Target, a yeast cell wall synthesis Kre9/Knh1-like N-terminal domain-containing protein from Mucorineae: MKFSALAVAALATAASTVSATITLIQPWASTTWNAGQAGTVQWSSTEDLASKYCEVHLLTTVNQTVTFVANFTANGNLIPCTYTSANFHPLPDYPSGQYSIRMGPNGESTDTYAYSGQFPFVGTGSVAI

Starting nanobody: EVQLVESGGGLVQAGGSLRLSCAASGRTSGILDMGWFRQAPGKERTFVARILVSGGGAYYADSVKGRFTISRDNAKNTVYLQMNSLKPEDTAIYYCAAESGDYPGKRWAYWGQGTQVTVSS

Computed backbone of the complex, before any changes:
Amino acid sequence: MKFSALAVAALATAASTVSATITLIQPWASTTWNAGQAGTVQWSSTEDLASKYCEVHLLTTVNQTVTFVANFTANGNLIPCTYTSANFHPLPDYPSGQYSIRMGPNGESTDTYAYSGQFPFVGTGSVAI
Amino acid sequence: EVQLVESGGGLVQAGGSLRLSCAASGRTSGILDMGWFRQAPGKERTFVARILVSGGGAYYADSVKGRFTISRDNAKNTVYLQMNSLKPEDTAIYYCAAESGDYPGKRWAYWGQGTQVTVSS
Repeated sequence: MKFSALAVAALATAASTVSATITLIQPWASTTWNAGQAGTVQWSSTEDLASKYCEVHLLTTVNQTVTFVANFTANGNLIPCTYTSANFHPLPDYPSGQYSIRMGPNGESTDTYAYSGQFPFVGTGSVAI
Repeated sequence: EVQLVESGGGLVQAGGSLRLSCAASGRTSGILDMGWFRQAPGKERTFVARILVSGGGAYYADSVKGRFTISRDNAKNTVYLQMNSLKPEDTAIYYCAAESGDYPGKRWAYWGQGTQVTVSS
């Protein structure tokens, strides 16, 4: 899986923070991802994460339990937490359903992933999850 | 609920090896990440290694990288920590921990009782 990450300087308008966190902006309930196309993740981060690299994982929900689908940052393809967006392309052909993203600093002993809300994914399921 | 039981700890000479096991039982279909932590005498519990449910995505603390290997056998609901080239500073109680998709956002919801590893010089 390939990804593109963008650093957007204009997102510094709300610089004050209470604690070190990732805040996911996309995806959310009105987002749809399609197999074979890009999945865009957008976020903001607090200043504490300026030197940290982040993991991004795809999850799905089965019988109200969140389950793991994929590590988009596998094989050392971590993303600087201070970036504000990434594109993951091409999305594998997972089955249609409700998916979510979690994101957080790699290697931190803290208990913090940020979780997106669920969003629809459209695919035929030629790649099993 | 999930129960985690560690085994394989003991006394070993410096330079030696041990293999820890952590068997998960109960509601194991909801387990996401599993990991190992350790607590040396008088110190806070610290991260050692973790592995994703997929068996990939292993991550190690810098102090153990290259010496320890985490692996996972999902058919047995068991995670392993192969500890090689052990040093006296590896002496600690080693704890297994698991993240559950029943509690998204709570990274380490379940903990084992710990197993003692003592490395003599």

The site combines a stretch of strand, T65 to N71, with the strand residues E55, H57 and R102 and nearby loops, including N106 to Y115. In the starting complex, hydrophobic side chains from the binder's CDR1 and CDR2 gather around target F68, while CDR3 makes a backbone hydrogen bond from G101 to target V66. Binder D33 and E99 pair with target R102, and binder R50 with target E55.

Numbering runs sequentially along each chain, without an antibody scheme. All structures and outcomes here come from a prediction model, and real binding may differ. Each design is compared with the reference, the best design so far, which is initially the starting nanobody.

## Design 1: Y59H

Y59H, in CDR2, gives a predicted loss and is not kept. The tyrosine rests against target N106 and G107. Histidine preserves that packing and adds a hydrogen bond to the G107 backbone. Elsewhere, binder F37 reaches target T110, while binder L32 loses touch with target F68. That lost hydrophobic contact may outweigh the gains, although the contacts alone do not settle it.

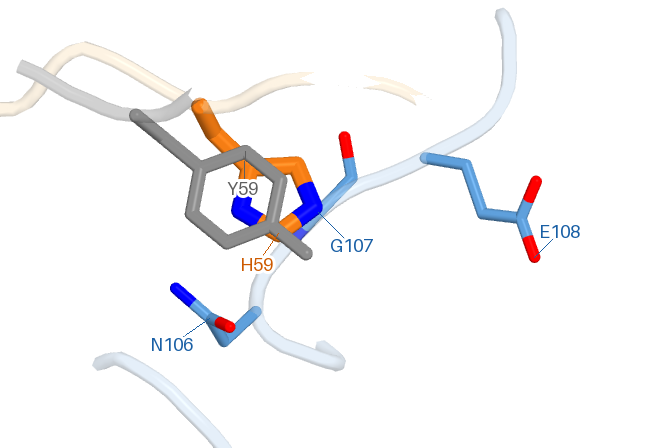
Y59H beside target N106, G107 and E108, with the old side chain in gray, the new one in orange and target residues in blue. Here and below, any dashes link polar atoms that lie close in one sampled model; the description keeps to bonds found in a majority of the models.

## Design 2: R107Y

With R107Y, in CDR3, predicted affinity decreases sharply. The arginine lies against target Y113, whereas the tyrosine variant cannot be placed on the target with confidence. A rigid, bulky ring may fit poorly where a flexible chain can adjust. The reference is unchanged.

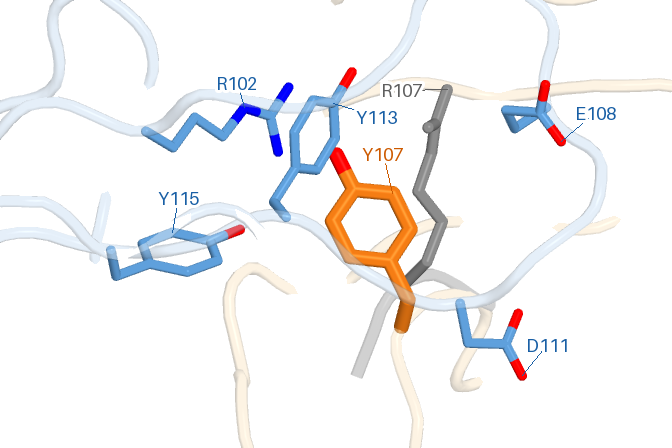
R107Y overlaid on the reference pose, near target D111, Y113 and Y115.

## Design 3: P104F

P104F is predicted to be very harmful and is dropped. This CDR3 proline sits against target V66 and Y115, and the model finds no reliable complex once it is replaced. Phenylalanine offers more hydrophobic surface, but it needs more room and removes a backbone restraint that probably helps shape the loop.

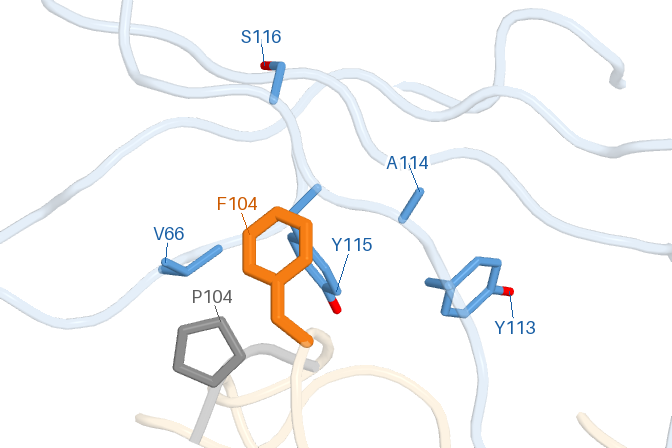
P104F on the reference pose, with target V66 and Y113 to S116.

## Design 4: L32P

Computed binding goes down steeply with L32P, so the leucine stays. From CDR1 it covers target T67 and F68, a good match of aliphatic side chain and exposed aromatic ring. The variant's placement is uncertain. Proline probably cannot reproduce leucine's shape against the strand, and it may also distort CDR1.

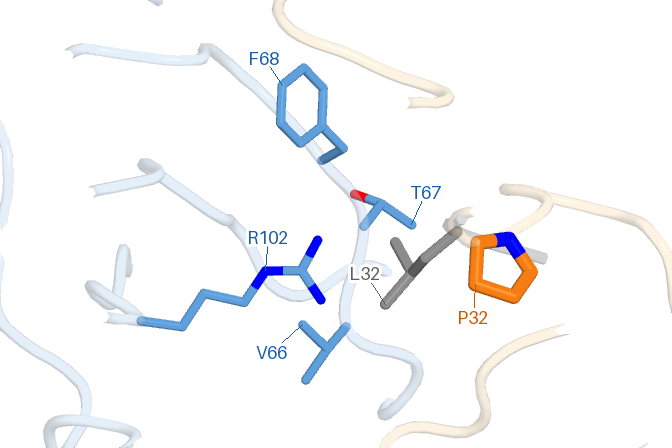
L32P on the reference pose, facing target V66, T67, F68 and R102.

## Design 5: S29L

S29L, also in CDR1, brings a large predicted loss and is set aside. The serine has no consistent contact with the target, yet the leucine variant has no dependable binding mode. The contacts do not explain this, though an effect on the loop's own conformation is possible.

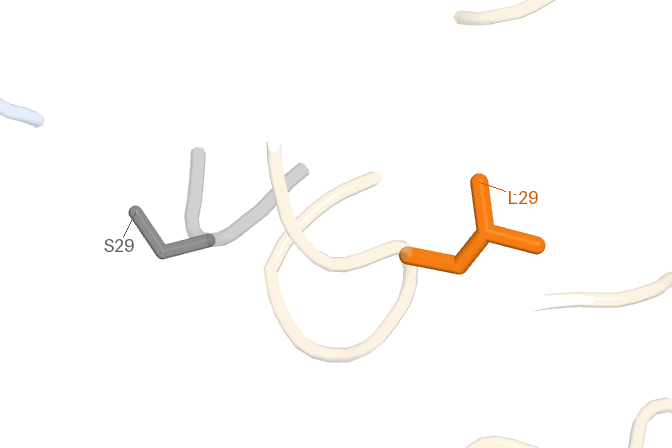
S29L on the reference pose, with no target residue near enough to draw.

## Design 6: D33N

D33N makes the nanobody much less likely to bind, by the model. The CDR1 aspartate forms a salt bridge with target R102, and with asparagine the complex becomes uncertain. Because the two side chains are nearly the same size, the missing charge is the likeliest cause in this background. D33 is retained.

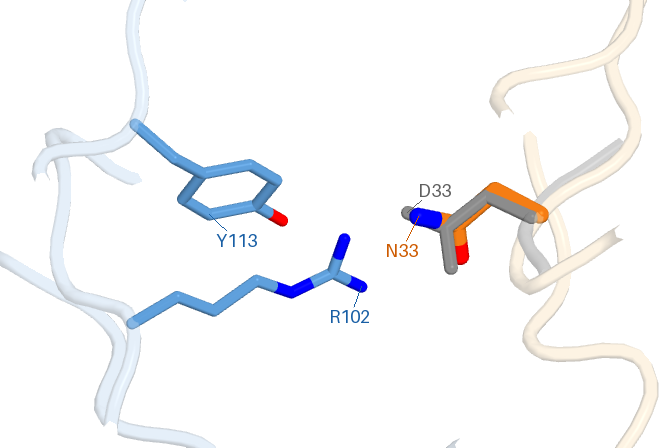
D33N overlaid on the reference pose beside target R102 and Y113.

## Design 7: Y59Q

Predicted affinity decreases greatly with Y59Q, which is discarded. Tyrosine's packing against target N106 and G107 gives way to a complex too uncertain to interpret. Glutamine is polar but lacks the flat ring shared by tyrosine and histidine, which may be why it fares worse than either.

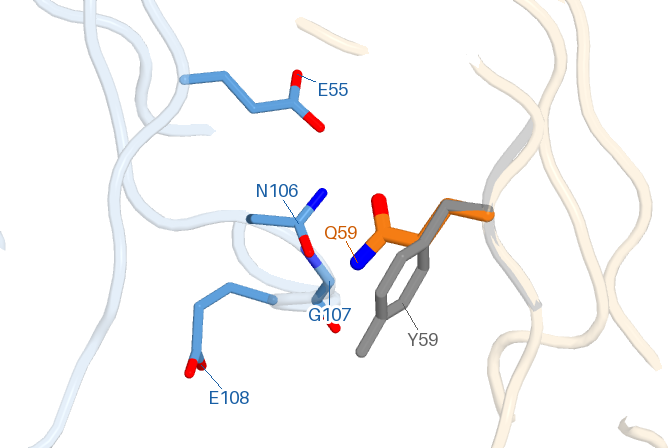
Y59Q on the reference pose, with target E55 and N106 to E108.

## Design 8: E99R

E99R, in CDR3, is predicted to be strongly harmful. The glutamate forms a salt bridge with target R102 and a hydrogen bond to target Y115. The model cannot settle on a pose for the variant, plausibly because a longer, positive side chain would now face the target's arginine. The reference keeps E99.

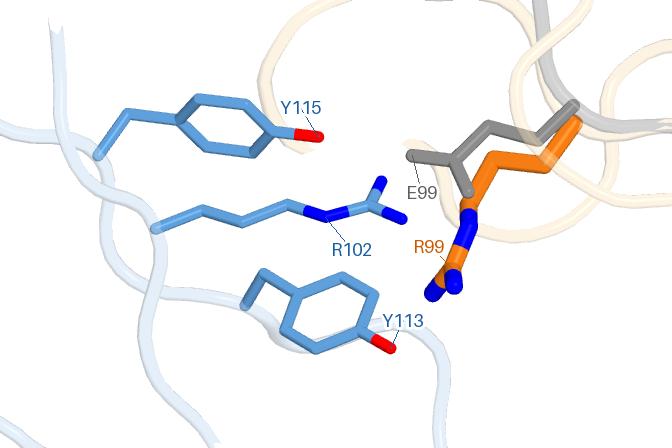
E99R on the reference pose, opposite target R102, Y113 and Y115.

## Design 9: L32W

L32W produces a large predicted loss and is not carried forward. Leucine fits against target T67 and F68, while tryptophan yields no trustworthy arrangement. Taken with the proline result, this suggests that the position depends on shape, and that extra hydrophobic area cannot make up for a poor fit.

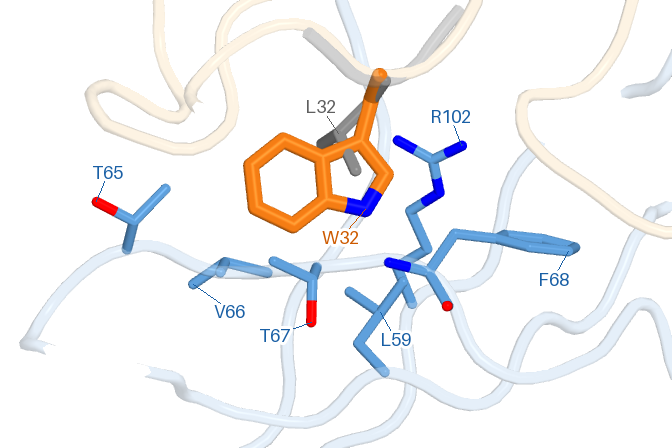
L32W on the reference pose, among target L59, T65 to F68 and R102.

## Design 10: P104W

With P104W, computed binding goes far down, and proline remains. As with phenylalanine, its compact contact with target V66 and Y115 is replaced by an ill-defined complex. Both aromatics add bulk and free the backbone, so these designs cannot separate crowding from a loss of loop shape.

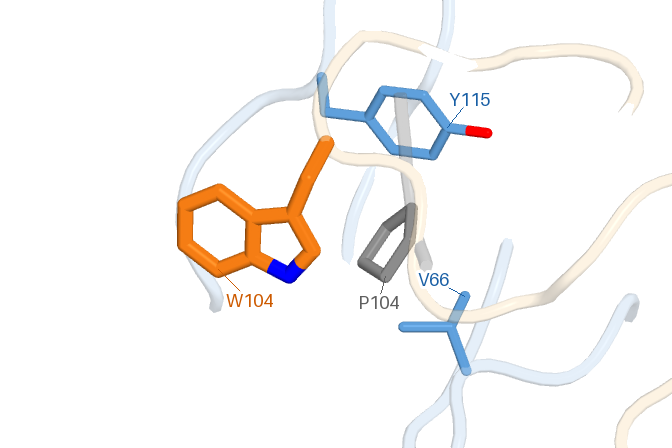
P104W overlaid on the reference pose next to target V66 and Y115.

## Design 11: S29F

By the model, S29F is far less likely to bind than the reference, which stands. There is again no steady serine contact to lose, and no reliable pose to inspect afterwards. Leucine and phenylalanine agree, hinting that this part of CDR1 tolerates large hydrophobic groups poorly.

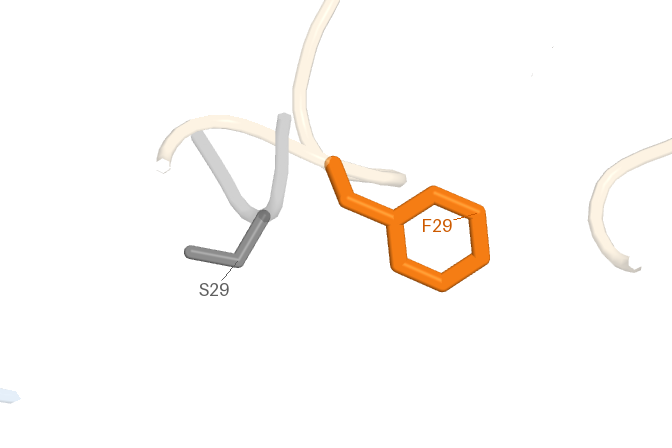
S29F on the reference pose, where no target residue is close enough to show.

## Design 12: R50H

R50H, in CDR2, sharply decreases predicted affinity and is dropped. Arginine reaches target E55 to make a salt bridge, but the histidine variant docks without confidence. Histidine is shorter and mostly uncharged at neutral pH, so it probably lacks the reach and charge that suit this polar patch.

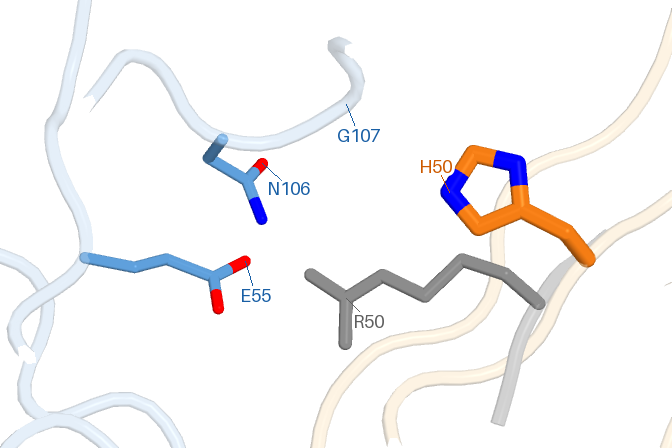
R50H with target E55, N106 and G107.

## Design 13: G30F

G30F is a large predicted loss, leaving the reference as it is. The CDR1 glycine only grazes target T65 and V66, and the variant has no well-defined position on the target. There may be too little space for a ring, or the loop may need backbone angles that favor glycine.

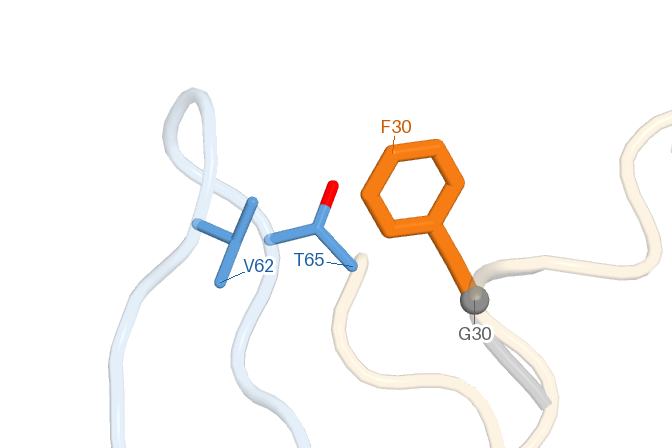
G30F on the reference pose, near target V62 and T65.

## Design 14: L32F

L32F is predicted to do substantial harm and is set aside. One might expect phenylalanine to take over leucine's contact with target T67 and stack on target F68, but no convincing complex emerges. With proline, tryptophan and phenylalanine all disfavored, leucine's branched, moderately sized side chain appears to be the better fit.

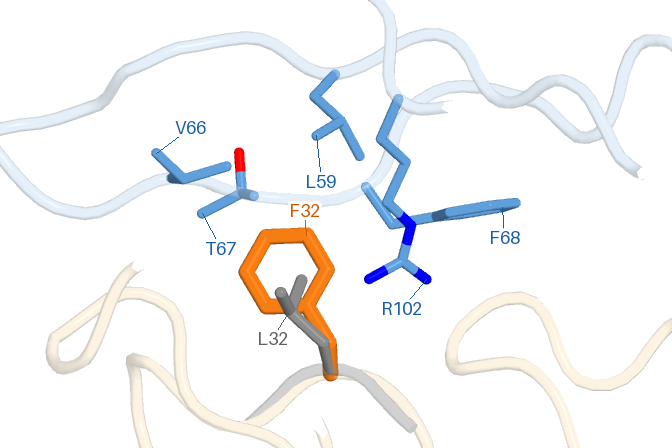
L32F on the reference pose, with target L59, V66 to F68 and R102.

## Design 15: Y59F

Y59F sends computed binding steeply down, so tyrosine stays. Only the hydroxyl is removed from the ring lying against target N106 and G107, yet the pose becomes unreliable. No hydrogen bond from that hydroxyl to the target is evident, so the contacts leave the size of the loss unexplained. The series suggests a preference for a ring with a polar group, since histidine has both and suffers least.

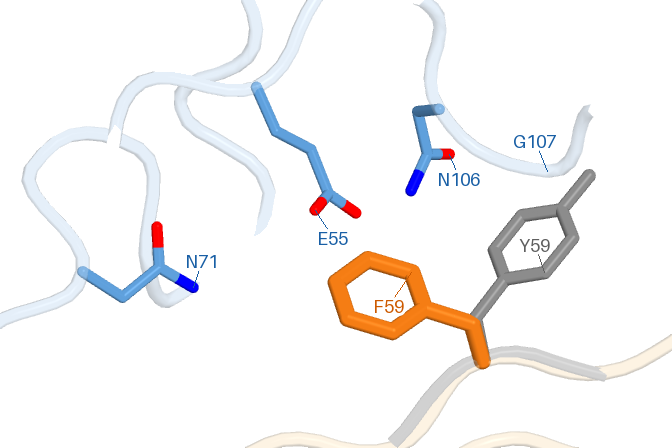
Y59F on the reference pose, beside target E55, N71, N106 and G107.

## Design 16: S54L

S54L, in CDR2, gives a large predicted gain and becomes the new reference. Serine touches target F68. Leucine keeps that contact and extends to target A70, while its backbone hydrogen bonds to target N71. Next door, binder G55 gains a backbone-to-backbone hydrogen bond with target N75, and binder R50 now bonds to the backbone of target G107.

Some contacts are given up: binder D33 loses its salt bridge to target R102, and binder E99 and P104 both lose contact with target Y115. The interface therefore seems to readjust as a whole. Leucine probably covers the nonpolar patch better than serine can, seating CDR2 where its backbone can pair with the target.

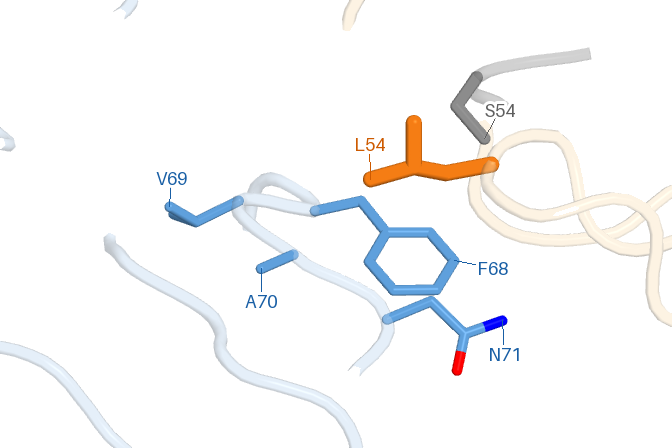
S54L against target F68, V69, A70 and N71.

## Design 17: R107S

With R107S added to S54L, predicted affinity increases, and the substitution is kept. In the current reference, the arginine packs against target T110 and hydrogen bonds to the backbone of target S109. The serine instead uses its own backbone to bond to target D111. A small side chain may let CDR3 settle more comfortably against this loop. That would fit the loss with bulky tyrosine, although that design lacks L54.

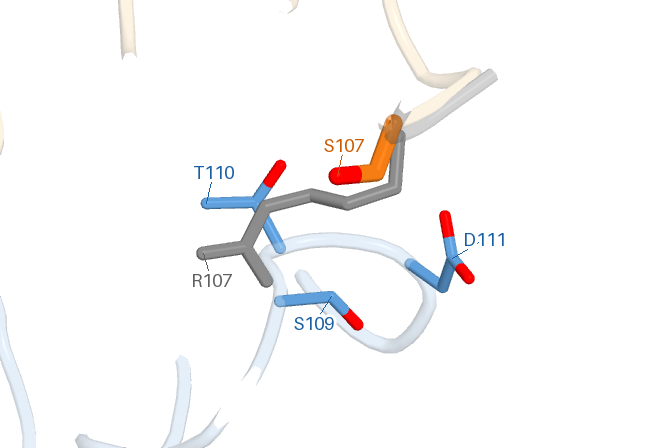
R107S near target S109, T110 and D111, with the previous binder overlaid on the new pose.

## What the target wants

The best design overall is S54L/R107S, which has a confidently modelled interface and a large predicted gain over the start.

Final sequence: EVQLVESGGGLVQAGGSLRLSCAASGRTSGILDMGWFRQAPGKERTFVARILVLGGGAYYADSVKGRFTISRDNAKNTVYLQMNSLKPEDTAIYYCAAESGDYPGKSWAYWGQGTQVTVSS

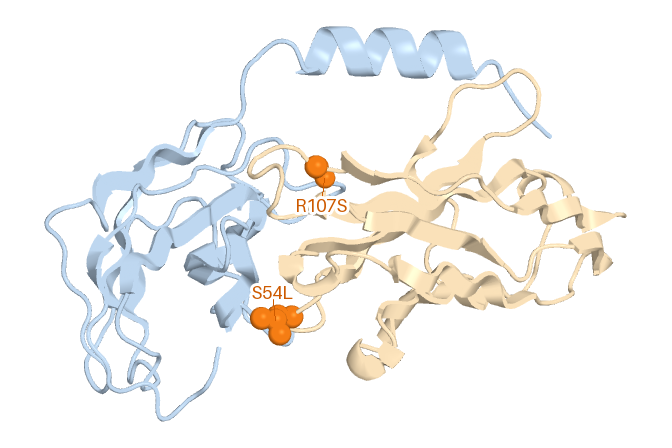
The whole final complex, with the target pale blue, the binder pale orange and the S54L/R107S side chains as orange spheres.

The predictions favor an aliphatic cluster around target F68, built from binder L32, L52, V53 and L54, with L54 extending to target A70. Backbone hydrogen bonds flank it, from binder L54 and G55 to target N71 and N75, and from binder G101 to target V66. Binder R27 and D102 also bond to target T65, though neither is tested by substitution.

On the polar side, the model prefers an acidic E99 opposite target R102, and a long R50 and a polar aromatic Y59 against target N106 and G107. D33 and R50 are both favored in the starting background, but their original salt bridges are absent from the final complex, so those particular pairings appear dispensable. At binder position 107, a small serine does best in the L54 background.

The substitutions to avoid, by these predictions, are aromatics at binder positions 30, 32, 104 and 107, large hydrophobes at 29, proline at 32, and charge reversal at 99. Added hydrophobic bulk is favored only at position 54 among those tried, where it extends an existing nonpolar contact.